# Designing a minibinder against a DUF3221 domain-containing protein

The chemical problem on this DUF3221 domain-containing protein from Chloroflexota is that exposed leucines sit among serines and charged side chains. A binder has to cover the greasy spots while compensating any polar groups it takes away from water. Nothing here comes from a binding experiment: structures and outcomes alike are computed.

Target sequence: MNNFKIRFFSNFFFITTLLVMYSSFACYSENATKEMKQVSGYVVDVESLSLKQLKSFELIDQNDSKFIFIVQGDLGKFSPSHMREHMLLGESVIVIYRIENGINIVESVNDLD

Starting binder, 63 residues: MAAFPFSRRERRRLILIFLVDELLRIVRYMRRNPDDRDEVRFAVGDLIEMARRLFRRLRREEQ

Structure prediction before any mutation:
């Protein structure tokens, strides 16, 4: 009888510990997953820090909603001049972004081909 | 400018004005930042490539 209670207690403790670890891991995994959003539309304004570094740009989607995007890194071929080319041609782009502290931070830009 | 409803001559004019404006941005940057040759080189390369793309687009639309 004592061995059964000890064995049962050890299994319960082991299972409870796994559940706590699993729950912590699941919560950690959810927090580690960045939530990315996507919008497409046409560029209506471009601000730059330099000839090759974007600062920000504005986009209007098909619902006439205006988005203001902040650029923190290199967007590859999407230089300030390339973004202004899209404005000239009226061509849409796809923006993948995340929200940090209520600010839209650009992750990538692609042509809408 | 969601569409290009203009004639071929008007589209060519708009592209030329745009390219001149981009060139002037580079010139103004050079005057403000005379030591930043890498930015200027990159921007000139972009301008040339963009001009080639825009005029290639115009030729295709003529066909």
């Amino acid at each position: 009888m004592n061995n059964f209670k000890i064995r049962f207690f050890s299994n319960f403790f082991f299972i409870t510990t796994l559940l706590v670890m699993y729950s912590s891991f699941a919560c950690y995994s959810e927090n580690a997953t960045k939530e990315m959003k996507q919008v497409s539309g046409y560029v209506v304004d471009v601000e730059s820090l330099s000839l090759k570094q974007l600062k920000s740009f504005e986009l209007i989607d098909q619902n006439d909603s205006k988005f203001i995007f902040i650029v923190q890194g290199d967007l590859g071929k999407f230089s300030p001049s390339h973004m202004r080319e899209h404005m000239l041609l009226g061509e849409s782009v796809i923006v993948i972004y995340r929200i940090e502290n209520g600010i839209n931070i650009v992750e990538s830009v692609n042509d809408l081909d | 400018m969601a569409a290009f409803p203009f004639s071929r001559r008007e589209r060519r004019r708009l592209i030329l004005i745009f390219l001149v404006d981009e060139l002037l941005r580079i010139v103004r940057y050079m005057r403000r930042n005379p030591d930043d040759r890498d930015e200027v080189r990159f921007a000139v390369g972009d301008l040339i490539e963009m001009a080639r793309r825009l005029f290639r687009r115009l030729r295709r639309e003529e066909q």

The site includes a target loop carrying S50, L51 and K52, and a target helix carrying S81, H82, R84, E85, L88 and L89, flanked by S79 and E91. The binder meets it with two helices. Each design is built on the baseline, meaning the best design so far, and edits always refer to the binder.

## 1. F4Q+F18K+F42P+R57A

Introducing F4Q+F18K+F42P+R57A sharply decreases predicted affinity. No reliable pose emerges, so only the old contacts offer clues. F18, on the first helix, lies against the target's R84, E85 and L88. On the second, F42 rests on the target's K52, while R57 touches its L89 and pairs with its E91. Loop residue F4 has no steady contact. Stripping those side chains and putting proline into a helix could each hurt.

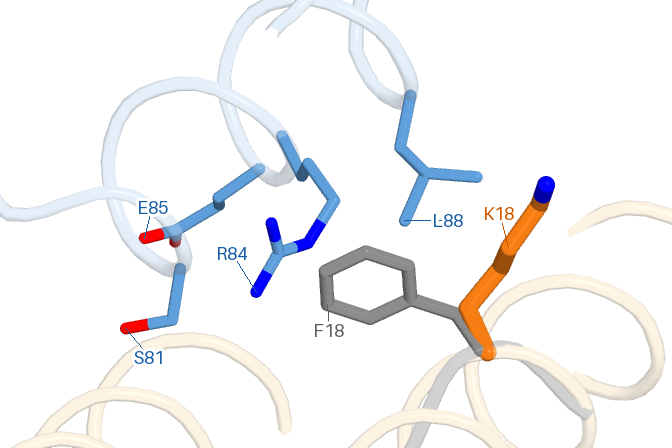
F18K laid onto the earlier pose near the target's R84, E85 and L88, with the old side chain gray, the new one orange and target residues blue. Dashes in these pictures mark polar contacts in a single prediction; the text follows the consensus of the predictions, so the two can differ.

## 2. R25H+A43V

Versus the baseline, R25H+A43V is predicted to bind far worse, with no trustworthy placement. R25 normally lies along the target's R84 despite their like charges, and A43 sits against the target's L51. Histidine has less reach, and branched valine may crowd the leucine, but the two effects cannot be separated.

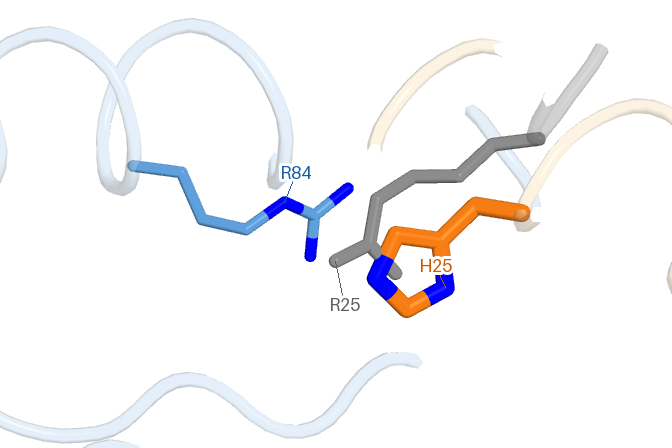
R25H beside the target's R84.

## 3. E22D+R53K

Upon E22D+R53K, the complex is expected to form much less readily, and its geometry is uncertain. In the baseline, E22 makes a salt bridge with the target's R84, while R53 bridges to its E85 and hydrogen-bonds to its H82. Both edits preserve charge, so reach or hydrogen-bond geometry probably matters at one or both positions.

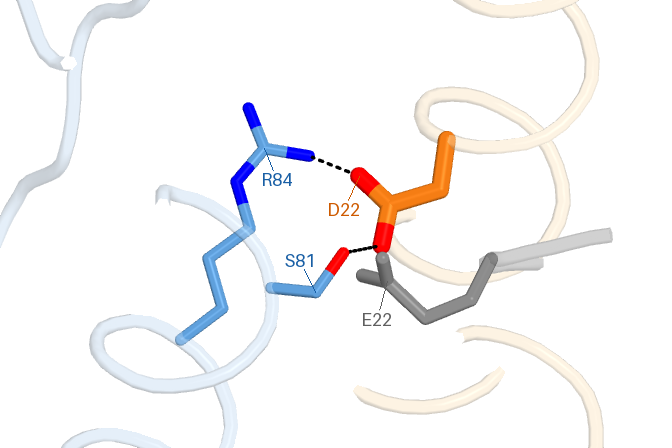
E22D with the target's S81 and R84.

## 4. M1A+R25Q+Y29S+E39Q

Introducing M1A+R25Q+Y29S+E39Q greatly lowers predicted affinity and leaves no dependable pose. The original M1 and R25 touch the target's L88 and R84, respectively. Y29 covers the target's S50 and L51, and E39 hydrogen-bonds to that serine and to the backbone of the target's L51 and K52. Removing a ring and a charge beside the same loop plausibly loosens that end.

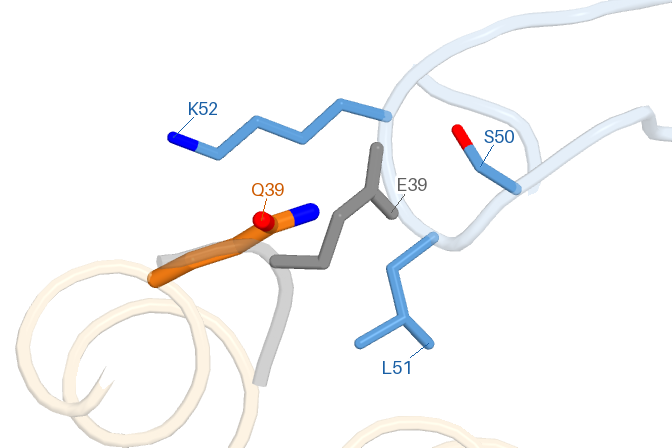
E39Q at the target's S50, L51 and K52.

## 5. L14R+M50K

Against the baseline, L14R+M50K is predicted to bind better. Position 14 only grazes the target's L88 with either side chain. On the second helix, M50 lies against the target's S81 and E85, whereas K50 gives up the serine and adds a salt bridge to the glutamate. Binder E22 gains a hydrogen bond to the target's S81, and binder D46 loses one to its S79.

The new charge pair is a likely contributor, though it is not isolated. Both edits carry forward.

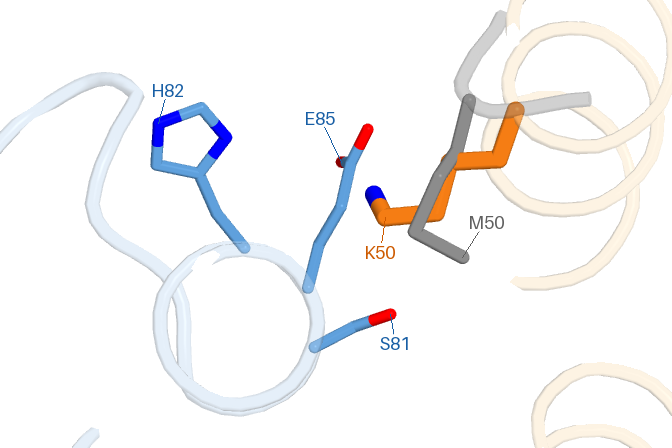
M50K near the target's S81, H82 and E85.

## 6. A3R+F4P+E22R+E39Q

With A3R+F4P+E22R+E39Q, the modelled complex forms far less readily. R3 reaches the target's Y42, but P4 drops the contacts that F4 makes in this baseline with the target's L88 and L89. R22 trades the salt bridge to the target's R84 for a hydrogen bond to its L51 backbone. Q39 still hydrogen-bonds to the target loop, so the lost charge pair and leucine coverage are the more visible suspects.

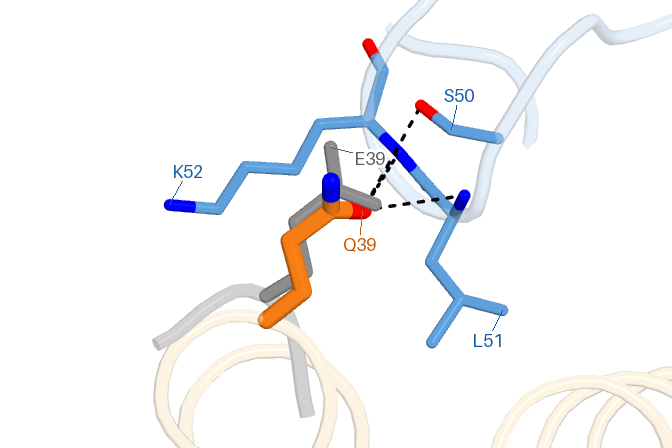
E39Q alongside the target's S50, L51 and K52.

## 7. Y29F+E39K

Introducing Y29F+E39K causes a large drop in predicted affinity. F29 keeps the target's L51 but loses its S50. K39 loses the hydrogen bond to that serine and merely skims the loop, and binder I26 and A43 also come off the leucine. Lysine cannot accept hydrogen bonds as glutamate does, and the target's K52 may repel it.

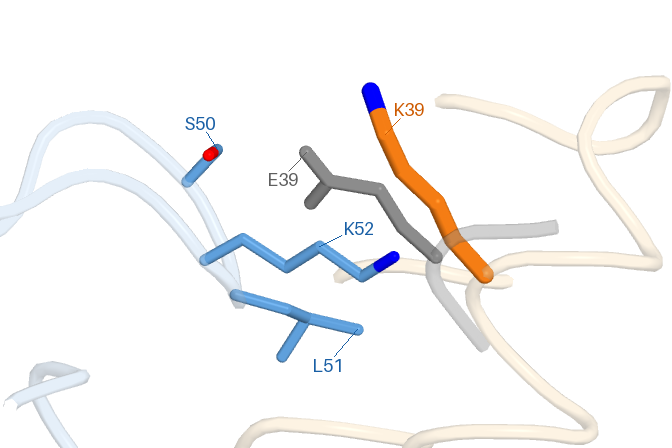
E39K facing the target's S50, L51 and K52.

## 8. R14F+Y29N

Relative to the baseline, R14F+Y29N is expected to bind much worse. F14 makes the same glancing contact with the target's L88 as arginine. N29 touches the target's L51 but no longer its S50. Elsewhere, binder F42 picks up the target's S79, and binder R57 leaves its L89. A small polar amide is probably poor cover for a leucine, although R14F may share the cost.

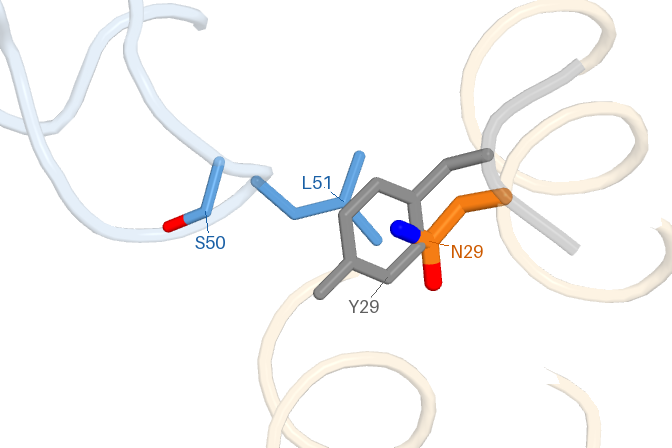
Y29N next to the target's S50 and L51.

## 9. R25D+E39Y

Upon R25D+E39Y, the complex is predicted to form far less readily, and the binder shifts. D25 might be expected to attract the target's R84, but it only brushes the target's L51. Y39 leans on the target's L51 and K52 without glutamate's hydrogen bond to its S50. Binder F4, P5 and I15 find new contacts, while F18, E22 and Y29 each lose some of their hold, apparently a poor exchange.

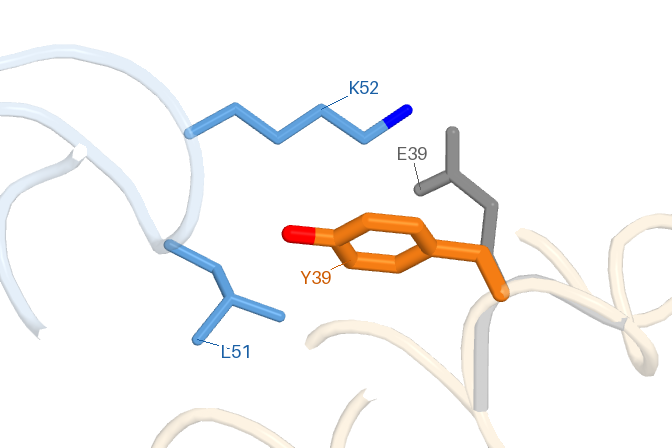
E39Y near the target's L51 and K52, with the old binder laid onto the new pose.

## 10. Y29I+E39R+F42V+R57Q

Introducing Y29I+E39R+F42V+R57Q strongly reduces predicted affinity, and no convincing pose results. The first three edits replace two rings and a carboxylate that meet the target's S50 to K52 loop. The fourth removes the charge that pairs with the target's E91. Both ends of the interface are probably disturbed.

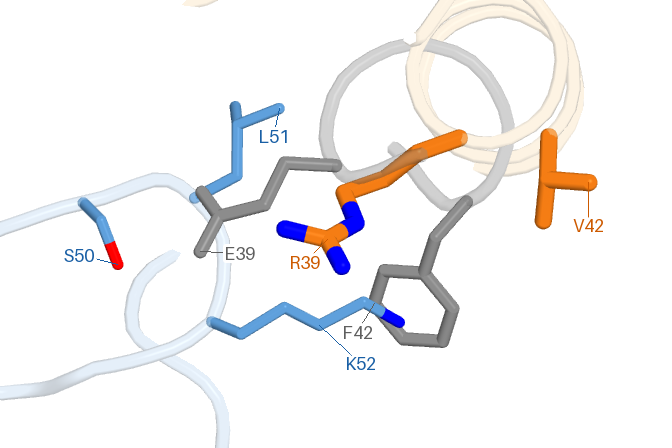
E39R+F42V by the target's S50, L51 and K52.

## 11. F18M+E22D+E39Y+F42L

Versus the baseline, F18M+E22D+E39Y+F42L is computed to bind far worse and cannot be placed reliably. Methionine and leucine stay hydrophobic but lack the flat faces that F18 and F42 present to the target's R84 and K52. The other edits shorten the binder's partner for R84 and remove its carboxylate beside the target's S50. Any of these could contribute.

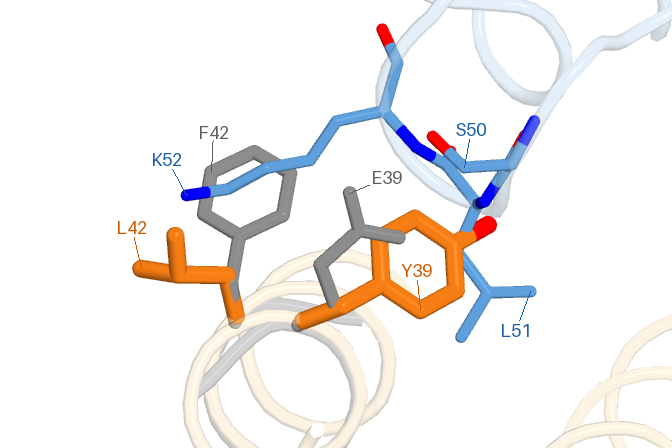
E39Y+F42L laid onto the earlier pose at the target's S50, L51 and K52.

## 12. V20A+F42W+D46E+K50I

Upon V20A+F42W+D46E+K50I, the complex is predicted to form more readily. Position 20 has no steady target contact before or after. The larger W42 keeps the target's K52 and also reaches its S79, while E46 lightly touches its S79, S81 and H82. I50 gives up lysine's salt bridge but lies against both S81 and E85 of the target. Binder E22 loses its hydrogen bond to that S81 yet settles against the target's R84, and binder L54 adds the target's L88.

Broader packing may explain the gain, and the salt bridge at position 50 appears dispensable in this combination. All four edits enter the baseline.

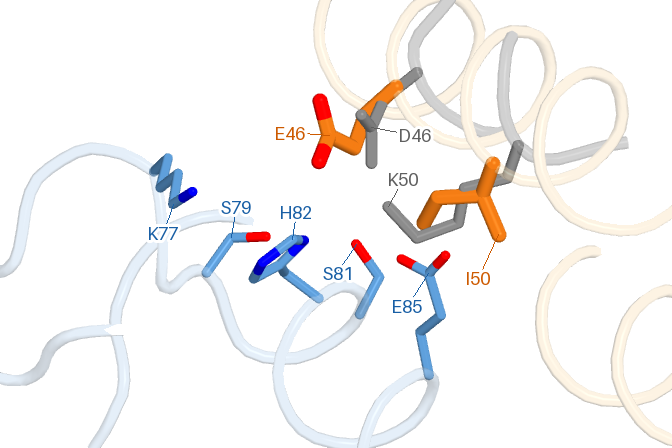
K50I+D46E with the target's S79, S81, H82 and E85.

## 13. A2P+Y29F

Introducing A2P+Y29F leaves predicted affinity about unchanged. P2, in the binder's opening loop, gains a contact with the target's Y42. F29 covers the target's S50 and L51 just as tyrosine does, suggesting that the ring matters more than the hydroxyl. That also points toward E39K as the main problem in design 7, although the backgrounds differ. Neither edit is kept.

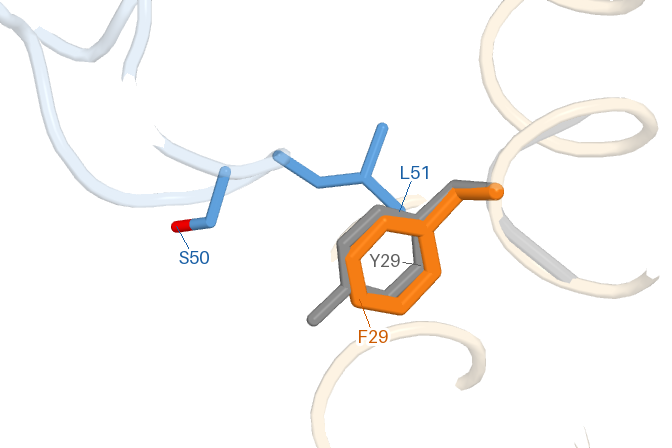
Y29F against the target's S50 and L51.

## 14. R25D+E39G

Compared with the baseline, R25D+E39G is predicted to bind much worse. D25 now replaces a like-charge encounter with a salt bridge to the target's R84. G39, however, loses all of glutamate's contacts with the target loop, including the hydrogen bonds to its S50 and backbone. Binder Y29 also leaves that serine. The new bridge seems unable to pay for these losses, and glycine may weaken the helix too.

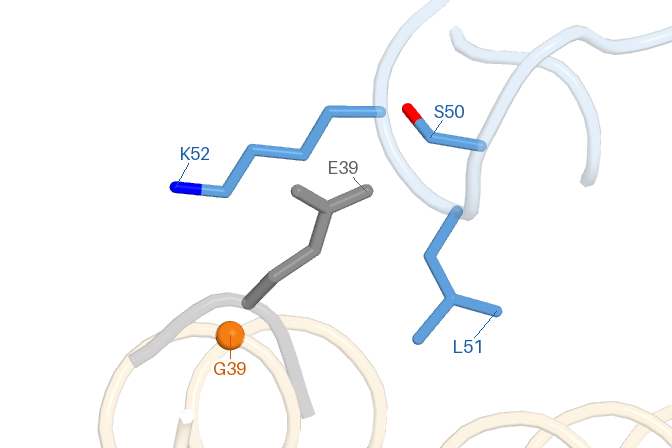
E39G opposite the target's S50, L51 and K52.

## 15. E46F+I50V

With E46F+I50V, the complex is expected to form far less readily. F46 makes fuller contact with the target's S81 and H82 than glutamate does, while the shorter V50 keeps its E85 but loses its S81. The contacts do not readily explain so large a drop. One possibility is that the ring shields polar groups from water without offering them a hydrogen bond.

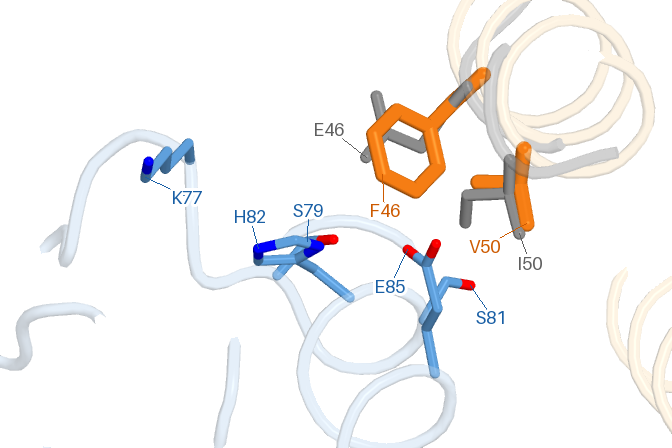
E46F+I50V near the target's S81, H82 and E85.

## 16. R25K+A43L+R53L+L54P

Introducing R25K+A43L+R53L+L54P cuts predicted affinity steeply, leaving no credible pose. R53L removes the salt bridge to the target's E85. L54P puts a helix breaker where leucine covers the target's L88 and L89. L43 may crowd the target's L51, and K25 lacks arginine's flat group for lying along the target's R84. The blame cannot be divided.

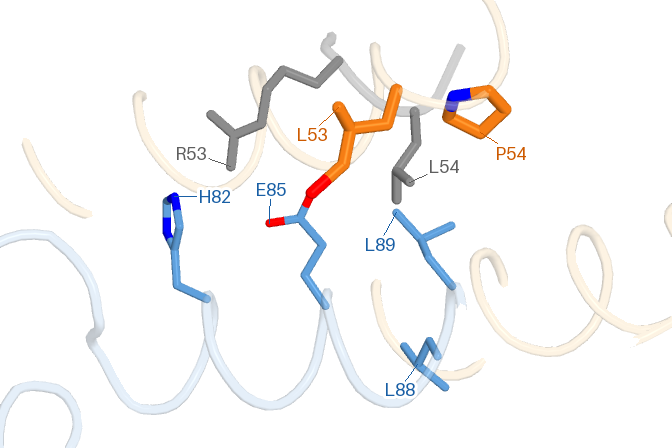
R53L+L54P by the target's E85, L88 and L89.

## 17. E22I+I50V+R53Y+R57E

Versus the baseline, E22I+I50V+R53Y+R57E is predicted to bind far worse. I22 loses the salt bridge to the target's R84, and V50 loses contact with its S81. Y53 touches the target's E85 without pairing charges. E57, now matching the charge of the target's E91, makes no steady contact, and binder F4 comes off the target's L88 and L89. Dismantling the charge pairs is the likeliest cause.

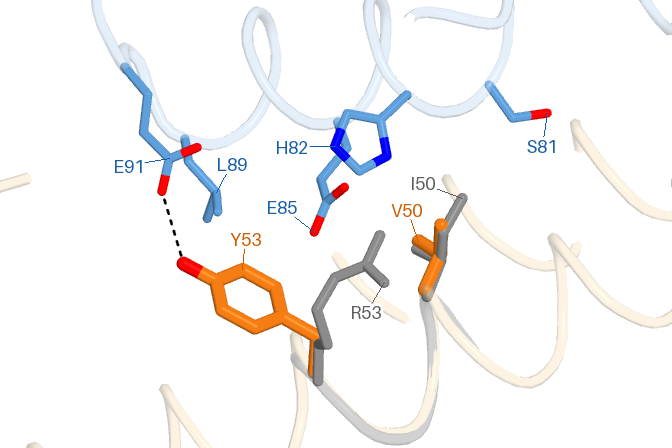
R53Y+I50V with the target's S81, H82 and E85.

## What this target wants from a binder

Design 12 is the best overall, carrying L14R+V20A+F42W+D46E+M50I relative to the start. It is predicted to bind better than the starting binder, with a confidently modelled interface.

Final sequence: MAAFPFSRRERRRRILIFLADELLRIVRYMRRNPDDRDEVRWAVGELIEIARRLFRRLRREEQ

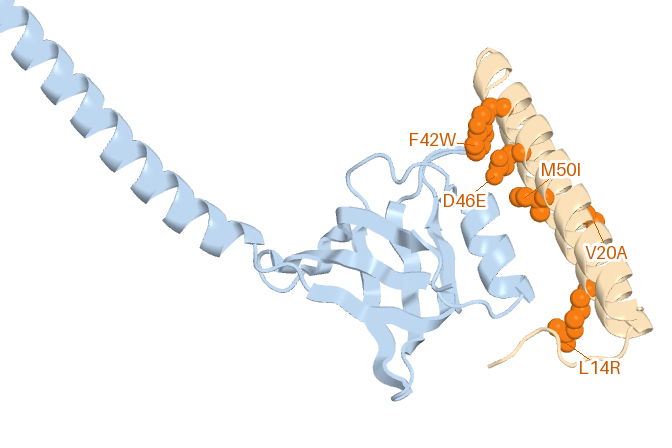
The whole final complex, with the target pale blue, the binder pale orange and side chains that differ from the start as orange spheres.

Because edits always come in groups, these preferences are inferences. At the target's S50 to K52 loop, the predictions favor glutamate at binder position 39, accepting hydrogen bonds from serine and backbone. Every design replacing it fares far worse, even when glutamine keeps those bonds. Around it, they favor tyrosine or phenylalanine at 29, I26 and a small A43 against the target's L51, and an aromatic at 42, tryptophan in the best design.

Along the target helix, they favor binder F4, F18 and L54 covering the exposed leucines, with long charged side chains alongside: binder E22 for the target's R84, R53 for its E85 and R57 for its E91. Binder position 50 accommodates isoleucine or lysine, whereas valine appears only in much weaker predicted binders.

The predictions argue against prolines in the binder helices, shortening or neutralizing the salt-bridge partners, and extra bulk at 43 or a ring at 46. Even the awkward-looking binder R25 beside the target's R84 is best left in place on this evidence, since no design that replaces it improves.